How does a nanobody grip a surface where oily side chains sit close to acidic ones? Burying the first kind is generally favorable, while burying the second without a polar partner is costly. That is the problem posed by this largely helical site on a bacterial type II toxin of the RelE/ParE family.

The target's sequence: MSSYQFTPQAVEDLFEIWSYIAADDLDAADRVEEAIHTACGFLSDTPLAGRIREDLTALPLRFWIVQPYRNYWIAYHPEKKPLHVIRIIHAARNIPNILR

The starting nanobody: QVQLQESGGGLVQAGGSLRLSCAASGRTISDLHMGWFRQAPGKEREFVAAVLASGGKTYYADSVKGRFTISRDNAKNTVFLQMNSLKPEDTAVYYCAGMDYDYSGGVFRLTFYWGKGTQVTVSS

This is the structural model for those sequences.
Amino acid sequence: MSSYQFTPQAVEDLFEIWSYIAADDLDAADRVEEAIHTACGFLSDTPLAGRIREDLTALPLRFWIVQPYRNYWIAYHPEKKPLHVIRIIHAARNIPNILR
Amino acid sequence: QVQLQESGGGLVQAGGSLRLSCAASGRTISDLHMGWFRQAPGKEREFVAAVLASGGKTYYADSVKGRFTISRDNAKNTVFLQMNSLKPEDTAVYYCAGMDYDYSGGVFRLTFYWGKGTQVTVSS
């Protein structure tokens, strides 16, 4: 069993991100997806590491910027076990609108 | 497990059109993201197009955008690639792929189910 799980929308986010990058570079798409999984594993062990962003949402979510691909944010519920990854978001998108 | 079989490949002159079909068996494709990839001799397999399981959202490689259209018919368990305005650079073996996220080896990962491929040859 994984120490984290993705909501159905987060699974769609993963595939959309992978597909968007893969259209230009398959290897880069795989590297970004691997970085997301690495980040999710880290957050499973350290769920309070992400930041609360009340300016973006009233939901009880925390946000983590994926390294080294700083344009991708993980929105997750820190108190769920296994960790619940709610969305994976490109920073250029309107994050408050996505989370409504 | 899903088994995928492509058809519709062949020889066509530049500027022409082909429609590829991918028939799935063993599993319905309604819950799978579906895609097309291609591989020219001596090159790595590359992404061509994908259609998501839900909502029908599509993605295309820049080299085919505006010329190729992916579609799915879940009732027939079939995916299509309409290829218009074909160029010699489109010559490749085309592979249908089913794509799903599952817990493979204890890790939640994108898993690929590959077809056997169909040859497309575009002559100048």

All structures here are models, and every binding outcome is a prediction drawn from them, not a measurement. Residues are numbered sequentially along each chain, and edits are always to the binder.

## Along CDR3

Is Y101I/F108W/L110I predicted to raise, lower or preserve binding? It raises it, and this design becomes the current lead.

Ile101 keeps tyrosine's packing on the target's Val11, Leu14 and Phe15 but gives up its hydrogen bond to Glu33, which Ile110 now engages through a backbone hydrogen bond. Trp108 leaves the target's Phe6 for Tyr4 and Gln5, hydrogen-bonding to the Tyr4 backbone. No single edit can take the credit.

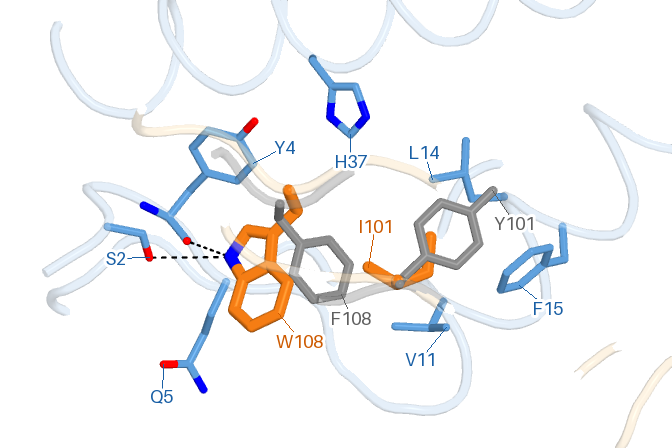
Y101I and F108W near the target's Tyr4, Val11, Leu14 and Phe15, with old side chains gray, new ones orange and target residues blue. Throughout, dashed lines are the polar contacts of just the one model drawn; a bond that most other predictions lack is treated as absent in the text.

## Phenylalanine at 101

Is predicted binding stronger or weaker with I101F? Much stronger, so the edit joins the current lead.

Phe101 retains isoleucine's contacts with the target's Val11, Leu14 and Phe15 and also reaches Phe6. A wholly nonpolar ring probably fills this hydrophobic patch more completely.

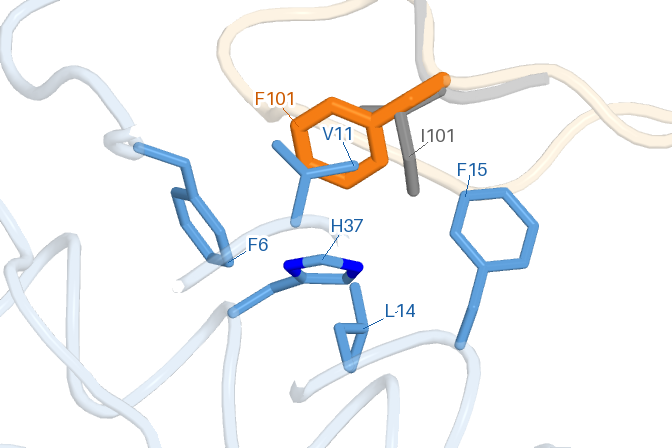
I101F beside the target's Phe6, Val11, Leu14 and Phe15.

## Rings across the loops

Does the model class H33F/S54Y/M99Y as affinity-enhancing, affinity-reducing or neutral? Sharply affinity-reducing.

In the current lead, His33 of CDR1 and Met99 of CDR3 rest on the target's Phe15, while Ser54 of CDR2 hydrogen-bonds to Glu12. The variant yields no reliable complex. Crowding is plausible, but which edit matters is unknown.

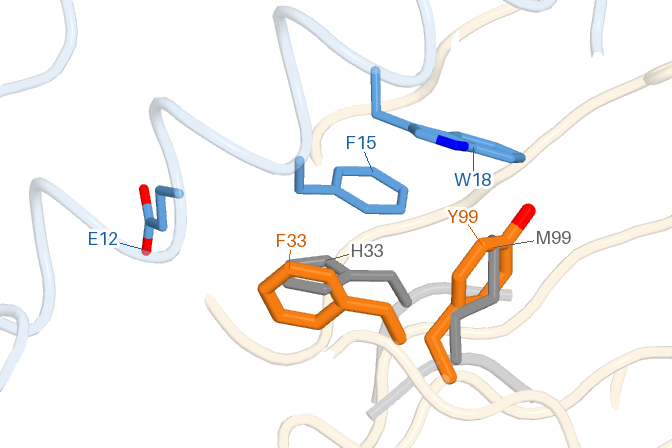
M99Y and H33F around the target's Glu12, Phe15 and Trp18.

## Leucine at 110

Should we expect I110L to raise, lower or preserve binding? It lowers it greatly.

Ile110 lies against the target's Leu14, Phe15, Trp18 and Glu33. Leucine keeps the last two but loses Leu14 and Phe15. The side chains are isomers, so the position of the branch seems to determine the fit.

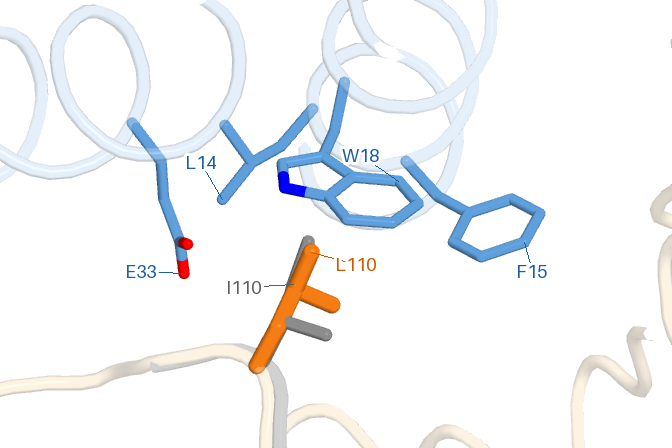
I110L among the target's Leu14, Phe15, Trp18 and Glu33.

## Positions 33, 108 and 112

Does H33L/W108D/F112I make modeled binding stronger or weaker? Far weaker.

The edits remove rings that contact the target's Phe15, Tyr4 and Trp18, respectively, and aspartate cannot supply tryptophan's side-chain hydrogen bond to the Tyr4 backbone. With no trustworthy model of the complex, these effects cannot be separated.

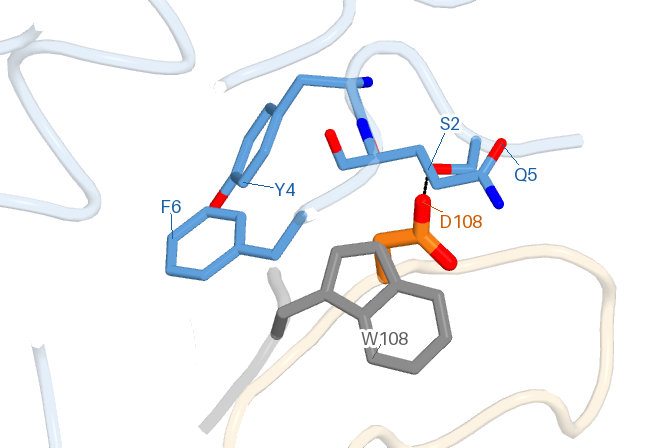
W108D near the target's Ser2, Tyr4, Gln5 and Phe6.

## Leucine at 112

How does F112L rate in the predictions: affinity-enhancing, affinity-reducing or neutral? Strongly affinity-reducing.

Phe112, in CDR3, presses on the target's Trp18, and with leucine the binder finds no convincing placement. The smaller side chain may fail to replace a flat aromatic face.

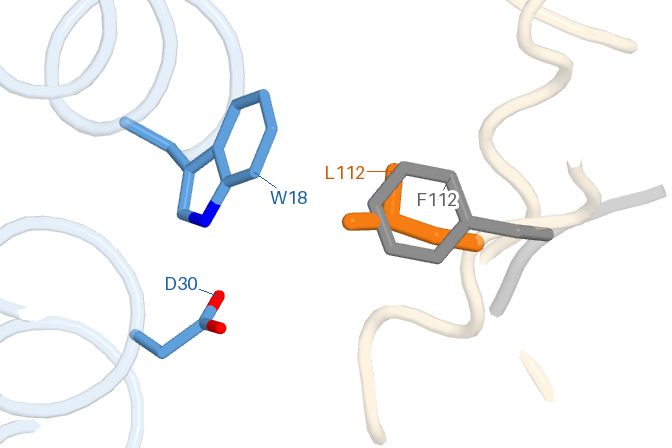
F112L near the target's Trp18 and Asp30.

## Methionine at 103

Does Y103M raise, lower or preserve computed binding? It lowers it.

Tyr103, in CDR3, covers the target's Met1 and Ser2 and hydrogen-bonds to the Met1 backbone. Methionine touches only Ser2, and the binder's Trp108 loses a backbone hydrogen bond to Tyr4. Tyrosine may help secure the target's N-terminus.

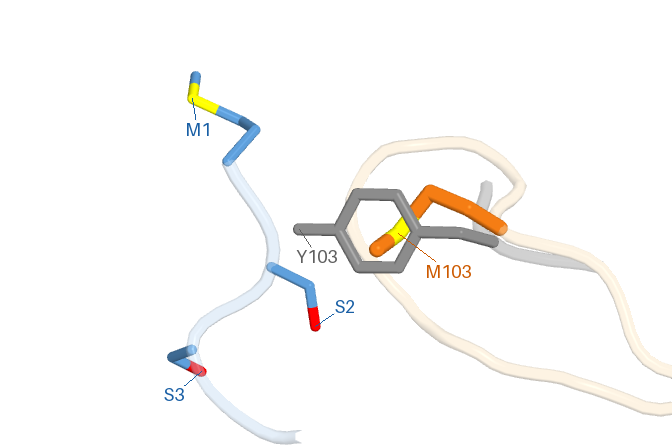
Y103M beside the target's Met1, Ser2 and Ser3.

## Alanine at 52

Stronger or weaker: what is predicted for L52A? Much weaker.

Leu52, in CDR2, only grazes the target's Phe15, Glu16 and Ser19, and alanine still contacts Phe15, so local contacts do not explain the drop. Farther away, the binder's Phe101 loses Phe6, while Tyr103 and Trp108 lose Ser2. Leucine may help set the binder's orientation.

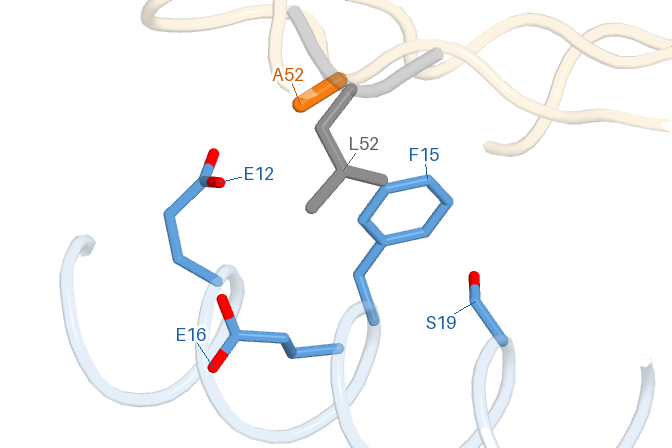
L52A near the target's Phe15, Glu16 and Ser19.

## Leucine at 109

Is R109L expected to be affinity-enhancing, affinity-reducing or neutral? Heavily affinity-reducing.

Arg109, in CDR3, forms a salt bridge with the target's Glu34 and leans on His37. Leucine gives no dependable complex, possibly because it offers that acid neither charge nor hydrogen bonds.

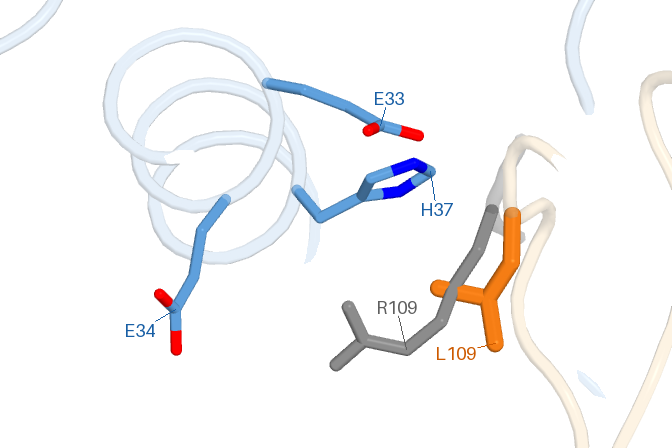
R109L near the target's Glu33, Glu34 and His37.

## Asparagine at 33

In the model, does H33N raise, lower or preserve binding? It raises it, and the edit is carried into the current lead.

Asn33 sits against the target's Phe15 just as histidine does, and the binder's Ser54 gains packing on Glu12. A smaller polar side chain may let the loops settle closer, though the contacts change too little to say.

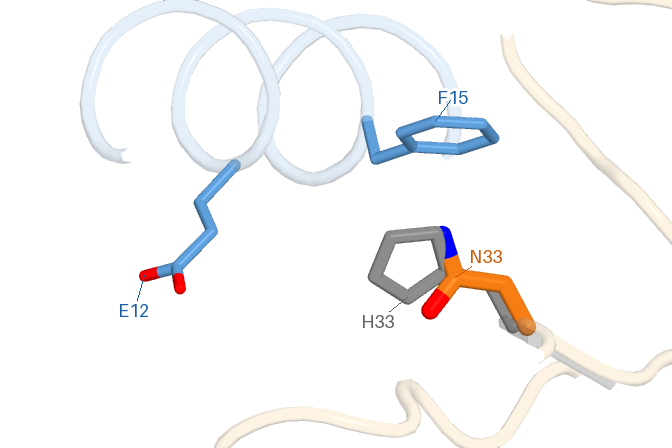
H33N beside the target's Glu12 and Phe15.

## Arginine at 103

Is the Y103R variant a stronger or weaker binder by prediction? Weaker.

Arginine gives up tyrosine's hold on the target's Met1 and Ser2 and merely brushes Tyr4. As with methionine, the binder's Trp108 loses a backbone hydrogen bond to Tyr4, suggesting that a flexible chain supports this region less well than tyrosine's ring.

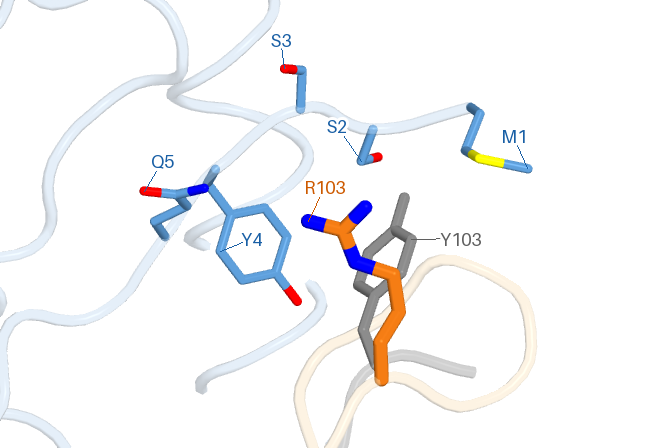
Y103R near the target's Met1, Ser2 and Tyr4.

## Tyrosine at 101

Would the model call F101Y affinity-enhancing, affinity-reducing or neutral? Affinity-reducing, by a wide margin.

Tyrosine keeps phenylalanine's contacts with the target's Phe6, Val11, Leu14 and Phe15 and adds His37. However, its hydroxyl makes no hydrogen bond to the target, and the binder's Trp108 loses a backbone bond to Tyr4. The extra polar group may be awkward to accommodate here.

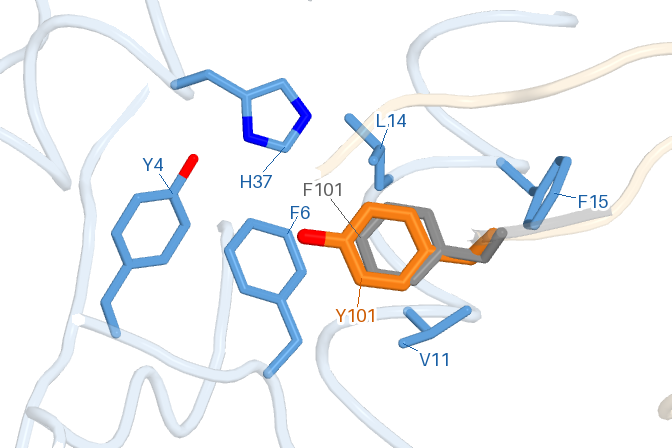
F101Y among the target's Phe6, Val11, Leu14, Phe15 and His37.

## Tryptophan at 112

Is binding expected to rise, fall or hold with F112W? It falls steeply.

Both rings contact the target's Trp18. With tryptophan, however, the binder's Ile110 loses Trp18, Ser54 its hydrogen bond to Glu12, and Arg109 its salt bridge to Glu34. New polar contacts with the target's Glu16 do not compensate. Together with F112L, this suggests a space sized for phenylalanine.

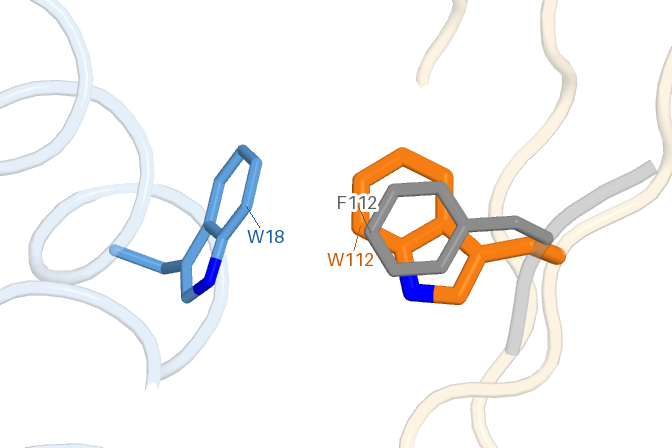
F112W beside the target's Trp18.

## Arginine at 110

Does I110R give stronger or weaker predicted binding? Far weaker.

Arginine forms salt bridges with the target's Asp30 and Glu33 but abandons isoleucine's packing on Leu14, Phe15 and Trp18. The binder's Trp108 also loses backbone hydrogen bonds to Tyr4 and His37. Hydrophobic fit apparently matters more here than charge pairing.

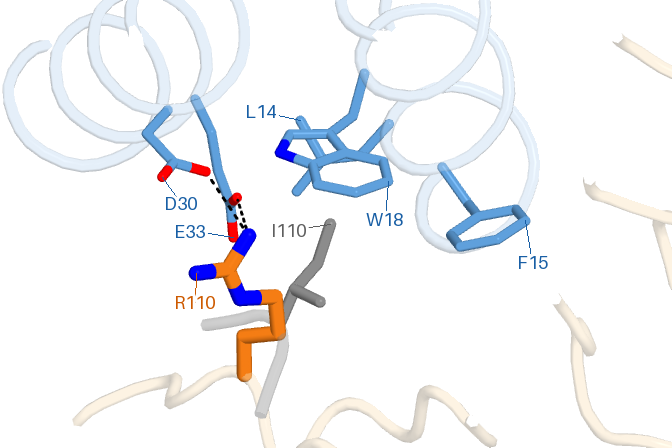
I110R near the target's Leu14, Phe15, Trp18, Asp30 and Glu33.

## Positions 100, 101 and 110

Is D100E/F101Y/I110L computed to be affinity-enhancing, affinity-reducing or neutral? Severely affinity-reducing.

Asp100 hardly reaches the target's Phe15, and glutamate makes no lasting contact. Tyr101 hydrogen-bonds to the target's Glu33 but loses Phe6 and Val11, while Leu110 loses Leu14 and Glu33. F101Y and I110L are each unfavorable alone, and the role of D100E is unresolved.

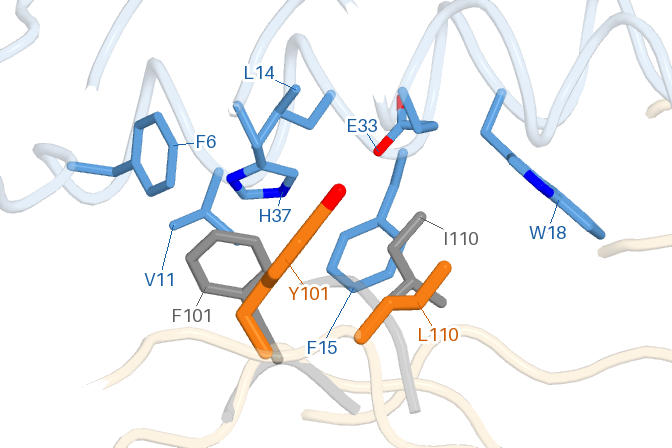
F101Y and I110L near the target's Phe6, Val11, Leu14, Trp18 and Glu33.

## Positions 59, 101 and 103

Is Y59L/F101M/Y103Q predicted to raise, lower or preserve binding? It lowers it sharply.

The edits remove CDR2's Tyr59 from the target's Ser19 and Tyr20, Phe101 from the hydrophobic patch, and Tyr103 from the N-terminus. No credible complex results. Lost ring packing is a likely cause, though no single edit can be blamed.

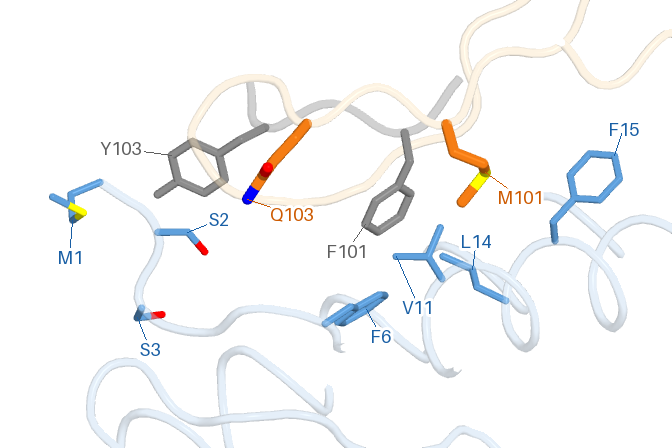
F101M and Y103Q near the target's Met1, Ser2, Phe6, Leu14 and Phe15.

## What this target wants

The best design overall is H33N/Y101F/F108W/L110I, predicted to bind far better than the start, with a confidently modeled interface.

Its sequence: QVQLQESGGGLVQAGGSLRLSCAASGRTISDLNMGWFRQAPGKEREFVAAVLASGGKTYYADSVKGRFTISRDNAKNTVFLQMNSLKPEDTAVYYCAGMDFDYSGGVWRITFYWGKGTQVTVSS

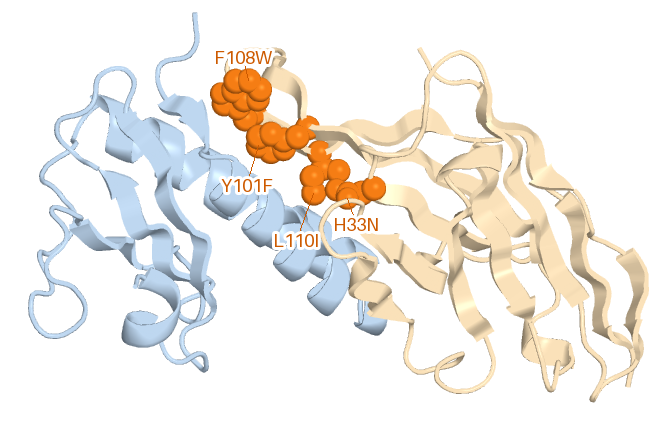
The final complex, with the target pale blue, the binder pale orange and side chains that differ from the start as orange spheres.

The predictions favor closely fitted nonpolar side chains in CDR3: Phe101 against the target's Phe6, Val11, Leu14 and Phe15, Ile110 against Leu14, Phe15 and Trp18, and Phe112 against Trp18. The framework's Phe37 and Phe47 also contact Trp18, though neither is varied here.

Around that core, they favor Tyr103 on the target's N-terminus, positive Arg109 opposite Glu34, small polar Asn33 beside Phe15, and Leu52 despite its modest contact. Trp108 fits along the target's Tyr4, but is never tested on its own.

They disfavor a hydroxyl at binder position 101, leucine or arginine at 110, a smaller or larger side chain at 112, and replacing several interface rings at once. In these models, an added salt bridge or hydrogen bond does not make up for disturbing the hydrophobic core.